The target is a YchJ-like middle NTF2-like domain-containing protein from the PVC group.

Target sequence: MHQKCLCHSNKPYEDCCKPFHLETQYPDPVQLMRSRFSAYALGLVNYIIETTHKEHPDFKKDLDVWKEEIEFFCEATEFVNLKIMEKEIFQTQANVTFIAYLKQDGNSIKLFEKSLFLKENERWLYHSGQVELLK

Starting nanobody, numbered sequentially along the chain: QVQLVESGGGLVQAGGSLRLSCAASGFTLDIYDAWWYRQAPGKEREWVAAISPNGSLIWYADSVKGRFTISRDNAKNTVYLQMNSLKPEDTAVYYCNVKQIVYTSHFGSYWGQGTQVTVSA

Here is the predicted structure of the unmutated complex.
């Protein structure tokens, strides 16, 4: 059975984010951003944690607490759509700018984010982002 | 400047009730998940309740289920914890925490300074 990827790339999951979620391939920055979005939509909590840079404030939390916080967010949120606006990819850091379309408790939310990704040991990791709520 | 301020703690006899408030300033709560945590002396901080931005999803820790009620009033930019049937085991500093939208730079940990709840036998 064919299923479109929940990152909204319009590709089948098997040909889009699944290899990254199974860790058989490592994503580039745009693929990482998309695969984290679909991971939230699928509730793949360990993927979110493992692709987060260790300098992220949440990395210092008790792991069980952090997992429950992510799971709560995934259950409370519908991940409706994703649009890539810009990308700037350098040797060891990258910026990906996107709009995420979410629904929480029946309310539509449109988020603009410029995300920073850092490369460590040949793997890209999510570091931080500048977020703005669009109206 | 972002700030969360808890209030409503105090000393209460077992079986009594308290209502905690967590007021936000410098930002609006309406897109944040809100959590209450507590920390007893010599113990690790633990979550007790969580509420989604519009209140449609609410979680309670097993130890407080049926006794505590979390709520929010987004127009007042405030989260509440109604604590009923209090037990000495509920004695702790209670912290309010809000989390930014998940795939922003982090789970947005803005913490209050805490409010003490002491339940006497």
């Amino acid at each position: 059975m064919h299923q479109k990827c929940l990152c909204h790339s319009n590709k089948p999951y098997e040909d889009c984010c699944k290899p990254f979620h199974l860790e058989t391939q490592y994503p580039d920055p745009v693929q990482l951003m998309r695969s984290r979005f679909s991971a939230y939509a699928l509730g793949l909590v360990n993927y979110i944690i493992e692709t987060t840079h260790k300098e992220h404030p949440d990395f210092k939390k008790d792991l069980d607490v952090w997992k429950e916080e992510i799971e709560f967010f995934c259950e409370a949120t519908e991940f409706v759509n994703l649009k890539i606006m810009e990308k700037e990819i350098f040797q060891t850091q990258a910026n990906v700018t996107f709009i995420a379309y979410l629904k929480q408790d029946g309310n539509s939310i449109k988020l603009f984010e410029k995300s920073l990704f850092l490369k460590e040991n040949e793997r890209w990791l999510y570091h931080s982002g500048q977020v703005e709520l669009l109206k | 400047q972002v700030q969360l301020v808890e209030s409503g703690g105090g000393l209460v006899q077992a079986g009594g009730s308290l209502r905690l408030s967590c007021a936000a300033s410098g930002f609006t709560l309406d897109i944040y998940d809100a959590w209450w945590y507590r920390q007893a002396p010599g113990k690790e901080r633990e979550w007790v309740a969580a509420i989604s931005p519009n209140g449609s999803l609410i979680w309670y820790a097993d130890s407080v289920k049926g006794r505590f009620t979390i709520s929010r009033d987004n127009a007042k930019n405030t989260v509440y914890l109604q604590m009923n049937s209090l037990k000495p085991e509920d004695t702790a500093v209670y912290y309010c925490n809000v989390k930014q939208i998940v795939y922003t730079s982090h789970f947005g940990s803005y913490w209050g300074q805490g409010t003490q709840v002491t339940v006497s036998a």

All structures and outcomes here are computed, not measured, and real binding may differ.

## Candidate 1: position 107

How does changing the binder's Phe107 to Glu affect binding?

Prediction: Negligibly, most likely.

In the CDR3 loop, Phe107 rests against target Asp58, whereas Glu only grazes target Gly129, Gln130 and Val131. The aromatic ring seems dispensable here, but with nothing gained, the starting nanobody remains the working design.

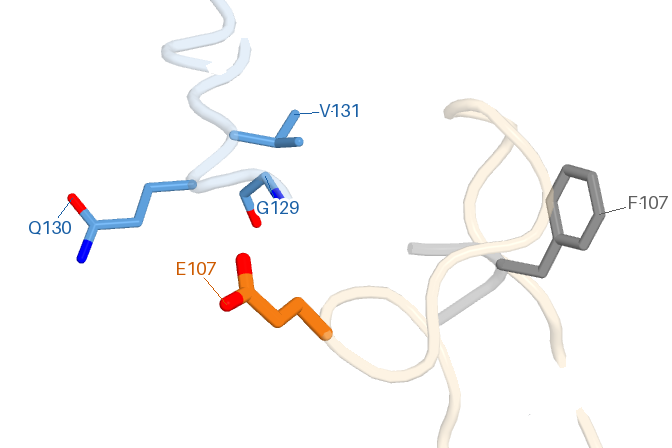
Phe107 to Glu, with the old side chain gray, the new one orange, and target Gly129, Gln130 and Val131 blue. These views use one predicted model apiece and draw its polar contacts as dashes; some don't hold up in repeat predictions, and the text doesn't count them.

## Candidate 2: positions 53, 57 and 109

Are Pro53 to Tyr, Leu57 to Val and Ser109 to Gln tolerated without loss of affinity?

Prediction: No, much affinity is lost.

In CDR2, Pro53 skims target Gln104 and Asp105, and Leu57 lies against the target helix at Phe72, Glu75 and Ala76. CDR3's Ser109 has no lasting contact. The candidate cannot be placed reliably on the target, so contacts cannot explain the loss.

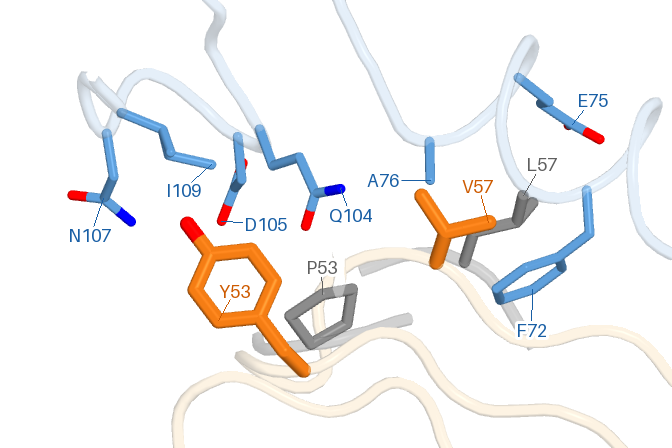
Leu57 to Val and Pro53 to Tyr, with target Phe72, Glu75, Gln104 and Asp105.

## Candidate 3: position 103

How should Tyr103 to Thr compare with the working design?

Prediction: Binding is likely comparable.

This CDR3 tyrosine sits among target Phe37, Tyr40, Phe98, Ala100 and Leu111. The smaller Thr keeps Phe37 and Ala100 and adds target Leu102, suggesting that this hydrophobic pocket does not require a ring. Tyr stays.

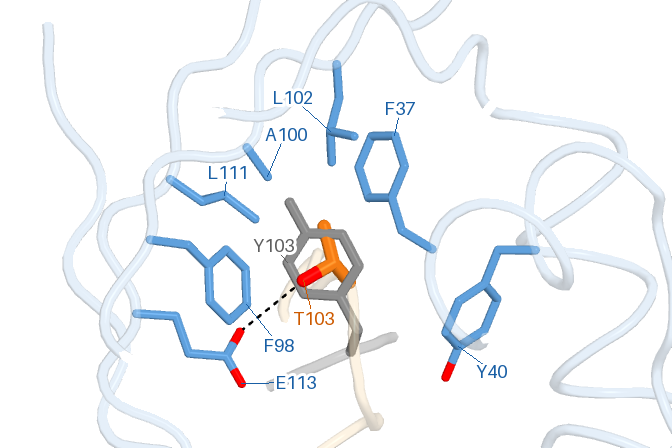
Tyr103 to Thr, with target Phe37, Tyr40, Ala100 and Leu102.

## Candidate 4: position 33

Is Asp33 to Pro an upgrade for binding?

Prediction: Yes, it's an upgrade.

In CDR1, Asp33 leans on target Phe72. Pro meets target Gln104 instead, and binder Gln100 gains a hydrogen bond to that same residue. Engaging Gln104 may account for the gain, and Pro33 enters the working design.

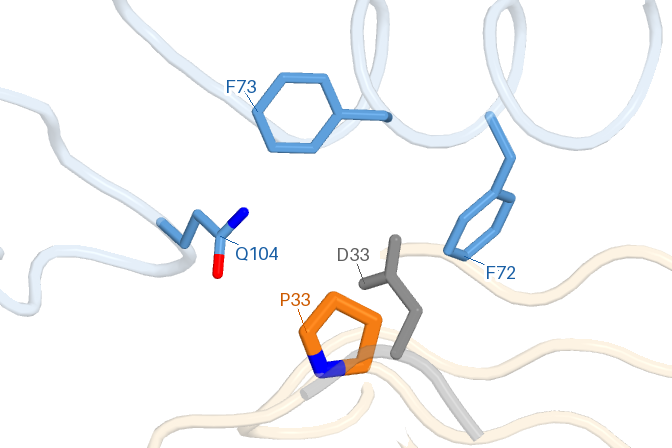
Asp33 to Pro, with target Phe72, Phe73 and Gln104.

## Candidate 5: positions 53, 56 and 103

Weaker or stronger: the binder with Pro53 to Thr, Ser56 to Gly and Tyr103 to Leu?

Prediction: Stronger.

Thr53 keeps proline's packing against target Gln104 and adds hydrogen bonds to that residue's backbone and to target Asp105. Unlike proline, it has a hydroxyl and a backbone NH to offer. Gly56 replaces serine's bond to Asp105 with a backbone one. Leu103 stays in the aromatic pocket, trading target Met33 for Phe79. All three carry forward, though none can take sole credit.

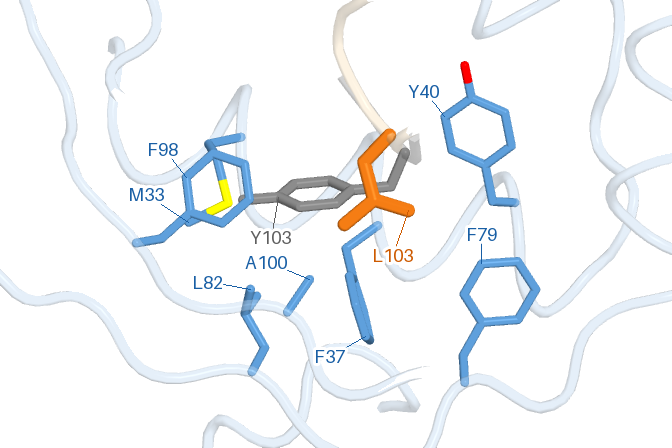
Tyr103 to Leu, with target Phe37, Tyr40, Phe79 and Phe98.

## Candidate 6: positions 35, 101 and 105

Where do Trp35 to Met, Ile101 to Leu and Ser105 to Arg together belong: stronger binder, weaker binder or no change?

Prediction: Weaker binder.

In CDR1, Met35 still touches target Glu69 and Phe72, but without tryptophan's broad face. In CDR3, Leu101 keeps target Phe73 and loses Glu69, while position 105 shifts from target Tyr126 to Gly129 and Val131. Binder Trp47 also loses its hydrogen bond to target Glu68. A looser hold on the helix may be responsible.

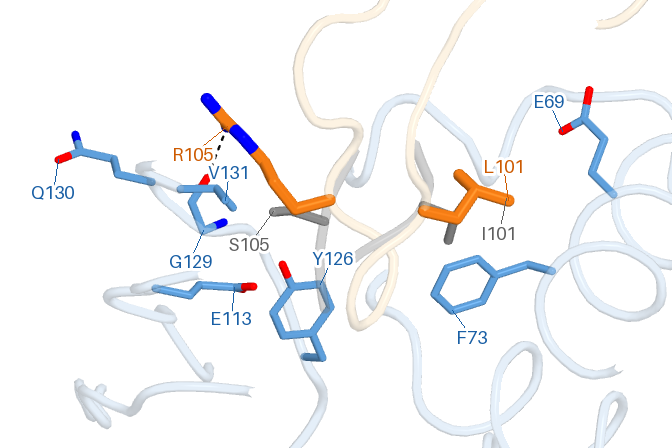
Ser105 to Arg and Ile101 to Leu, with target Glu69, Phe73, Tyr126 and Gly129.

## Candidate 7: positions 51, 55 and 101

What is the impact on binding of Ile51 to Lys, Gly55 to Asp and Ile101 to Leu?

Prediction: Negative, most likely.

Position 51 hardly reaches the target either way. Asp55 gives up glycine's backbone hydrogen bond to target Asp105 and brings a negative charge toward that acidic residue. Leu101 again loses target Glu69. Either could contribute.

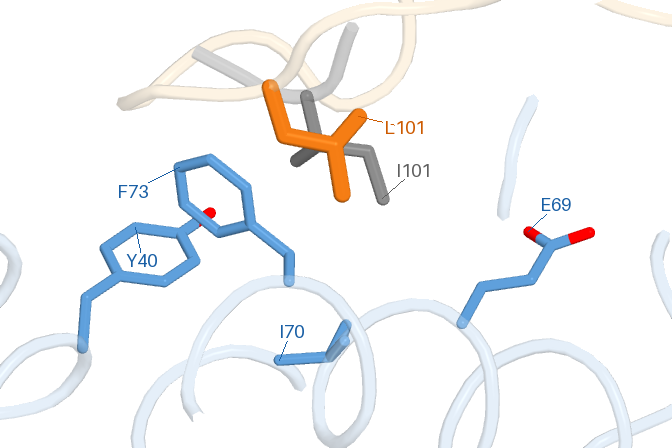
Ile101 to Leu, with target Glu69 and Phe73.

## Candidate 8: position 53

Can the binder take Thr53 to Ser without losing affinity?

Prediction: No, affinity drops.

Ser retains the backbone hydrogen bond to target Asp105 but loses both the packing and the hydrogen bond at target Gln104. The two side chains differ by one methyl group, which probably supplies contact and helps aim the hydroxyl.

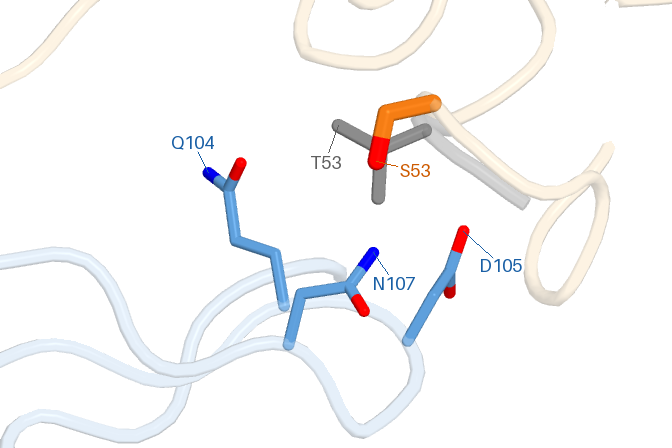
Thr53 to Ser, with target Gln104 and Asp105.

## Candidate 9: positions 53, 59 and 107

Relative to the working design, what should we expect from Thr53 to Ser, Trp59 to Ile and Phe107 to Ile?

Prediction: Binding is likely impaired.

Ser53 again lets go of target Gln104. In CDR2, Ile59 keeps target Phe72 but exchanges Glu71 and Glu75 for Glu68, and Ile107 loses target Leu133. Since Ser53 is unfavorable alone, the cost of removing the rings is unclear.

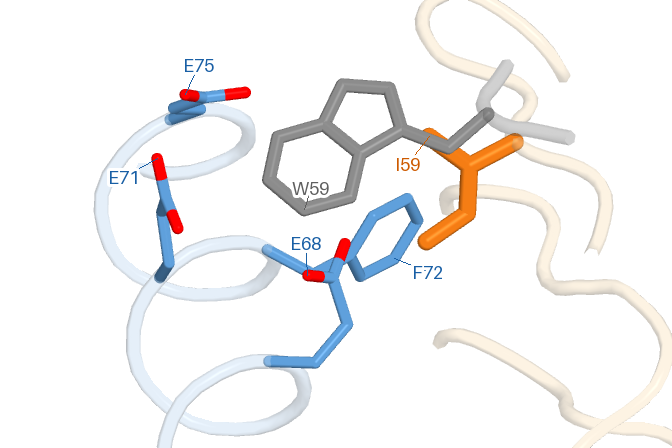
Trp59 to Ile, with target Glu68, Glu71, Phe72 and Glu75.

## Candidate 10: positions 52, 57 and 101

Do Ser52 to Ala, Leu57 to Val and Ile101 to Gly upgrade binding?

Prediction: No, they are a large downgrade.

Ala52 lacks the hydroxyl that bonds to target Asp105, and Gly101 has no side chain to reach target Glu69 and Phe73. Val57 keeps leucine's partners. Loosening CDR2 and CDR3 at once may explain the size of the drop.

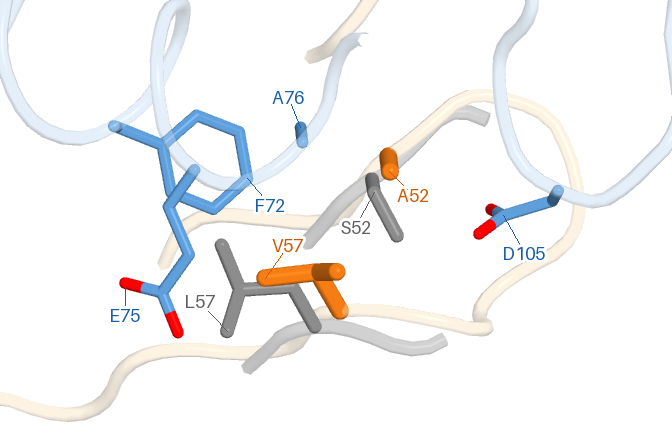
Leu57 to Val and Ser52 to Ala, with target Phe72, Glu75, Ala76 and Asp105.

## Candidate 11: position 103

Is binding weaker or stronger with Leu103 to Arg?

Prediction: Much weaker.

Leu nestles among target Phe37, Tyr40, Phe79 and Phe98. Arg abandons that packing and lands near target Arg36, another positive charge. Lost hydrophobic contact and charge repulsion are the likely causes.

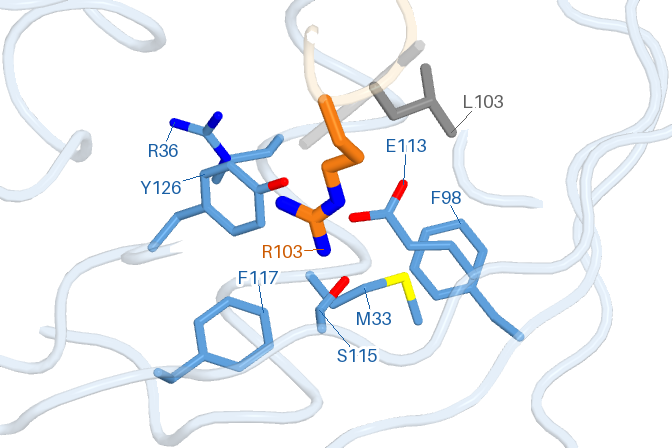
Leu103 to Arg, with target Met33, Arg36 and Phe98.

## Candidate 12: position 57

Which bin fits Leu57 to Phe: stronger binder, weaker binder or no change?

Prediction: Weaker binder.

Both side chains touch target Phe72, Glu75 and Ala76, but binder Trp59 now loses Glu75. The larger ring may crowd its neighbor, though the contacts offer only that clue.

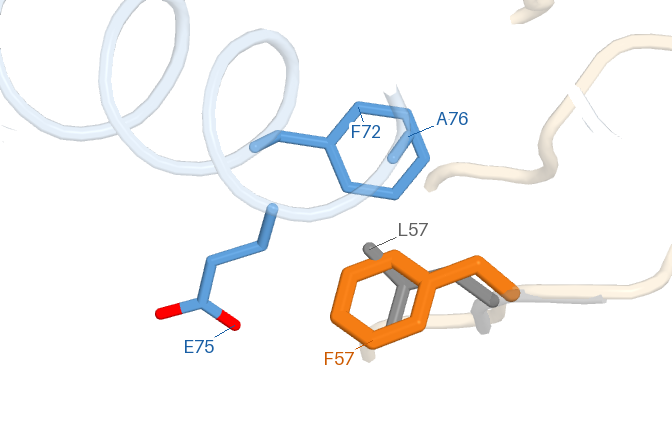
Leu57 to Phe, with target Phe72, Glu75 and Ala76.

## Candidate 13: positions 53, 102 and 104

How would you describe the effect on binding of Thr53 to Trp, Val102 to Ser and Thr104 to Ser?

Prediction: Strongly negative, most likely.

In the working design, Thr53 holds target Gln104 and Asp105, Val102 touches target Leu111 and Val131, and Thr104 bonds to target Glu113 and Tyr126. No dependable arrangement emerges for the candidate, so excess bulk at 53 and lost CDR3 packing are only guesses.

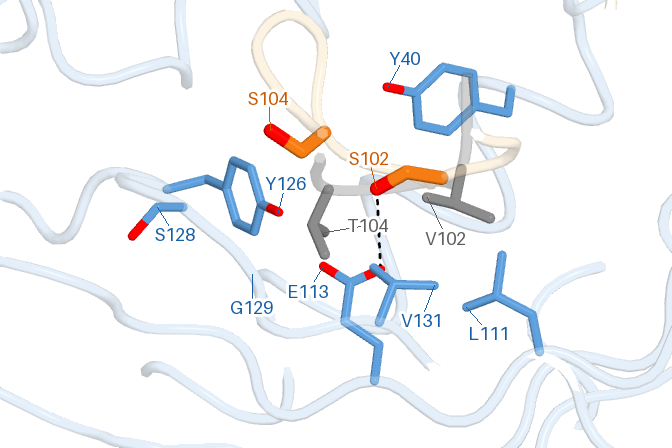
Thr104 to Ser and Val102 to Ser, with target Leu111, Glu113, Tyr126 and Val131.

## Candidate 14: position 56

Is Gly56 to Tyr tolerated without loss of affinity?

Prediction: Yes, with affinity about unchanged.

Tyr preserves the backbone hydrogen bond to target Asp105 and adds packing there, while binder Trp47 loses its bond to target Glu68. The backbone seems to matter more than the side chain here. Gly stays.

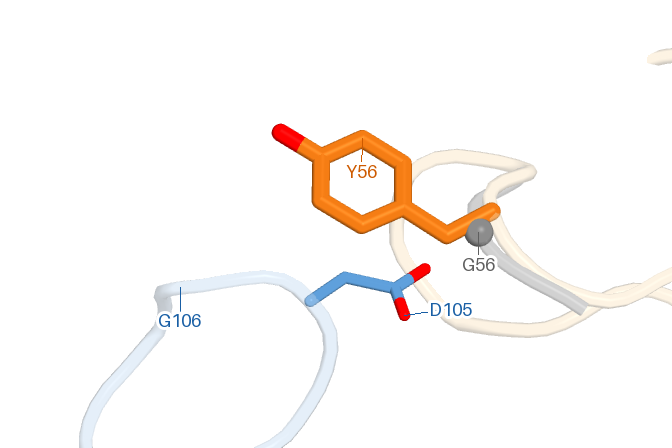
Gly56 to Tyr, with target Asp105 and Gly106.

## Candidate 15: positions 33, 54 and 57

How should Pro33 to Asp, Asn54 to Gln and Leu57 to Thr fare against the working design?

Prediction: Binding is likely improved.

By now Pro33 only brushes the target. The restored Asp lies against target Phe72 and hydrogen bonds to target Gln104, which also makes new contacts with binder Ser52 and Thr53 while losing binder Gln100. Gln54 and Thr57 keep their predecessors' partners. The remodelled CDR2 may suit Asp33 better than the original did, but no substitution is isolated. All three carry forward.

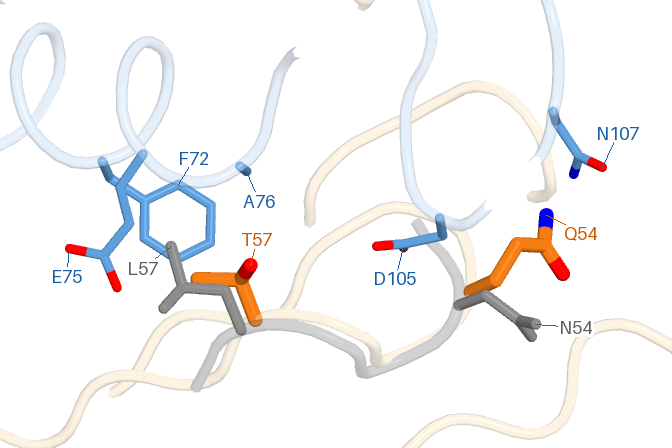
Leu57 to Thr and Asn54 to Gln, with target Phe72, Glu75, Ala76 and Asp105.

## Candidate 16: positions 33, 101 and 103

Are Asp33 to Gly, Ile101 to Leu and Leu103 to Met an upgrade for binding?

Prediction: No, they are a downgrade.

Gly33 loses target Phe72 and Gln104, and binder Ser52 and Thr53 shed contacts with Gln104 too. Leu101 keeps target Phe73 and adds a backbone bond to Gln104, while Met103 remains in the aromatic pocket. The thinner network around Gln104 is a plausible cause.

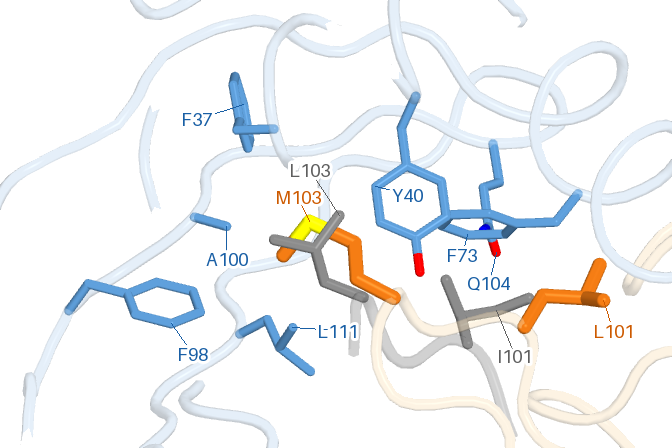
Leu103 to Met and Ile101 to Leu, with target Tyr40, Phe73, Phe98 and Gln104.

## What the target wants

The best design is candidate 15, predicted to bind far better than the start. It carries Pro53 to Thr, Asn54 to Gln, Ser56 to Gly, Leu57 to Thr and Tyr103 to Leu, with position 33 back at Asp.

Final sequence: QVQLVESGGGLVQAGGSLRLSCAASGFTLDIYDAWWYRQAPGKEREWVAAISTQGGTIWYADSVKGRFTISRDNAKNTVYLQMNSLKPEDTAVYYCNVKQIVLTSHFGSYWGQGTQVTVSA

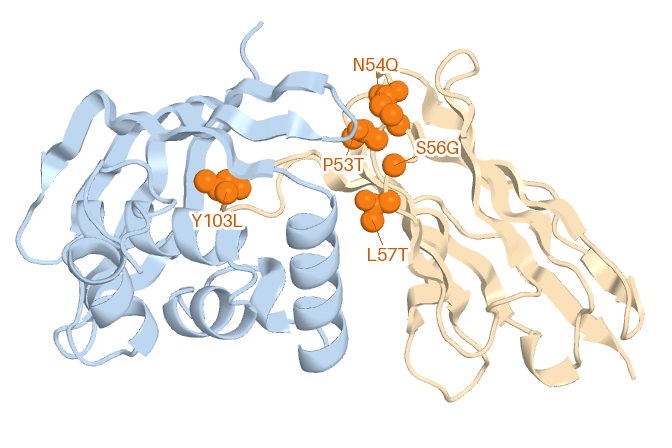
The final complex, with the target pale blue, the binder pale orange and side chains that differ from the start as orange spheres.

The predictions favor a binder that holds three patches. In the pocket lined by target Tyr40, Phe73, Phe79 and Phe98, they favor an uncharged residue at binder position 103, such as Leu.

At target Gln104 and Asp105, they favor hydrogen bonds from compact polar side chains, here binder Asp33, Ser52 and Thr53, and from the backbone of residues 53 to 56. Thr is preferred to Ser at 53.

Along the target helix from Glu68 to Ala76, the favored design surrounds Phe72 and Phe73 with binder Trp35, Thr57, Trp59 and Ile101. Framework residues Tyr37 and Trp47 hydrogen bond to the target's glutamates, and binder Lys99 forms a salt bridge with target Glu69.

The predictions argue most directly against Arg at binder position 103 and Phe at 57. Large aromatics at 53, Asp at 55 and Leu or Gly at 101 also look best avoided, although they appear only alongside other substitutions.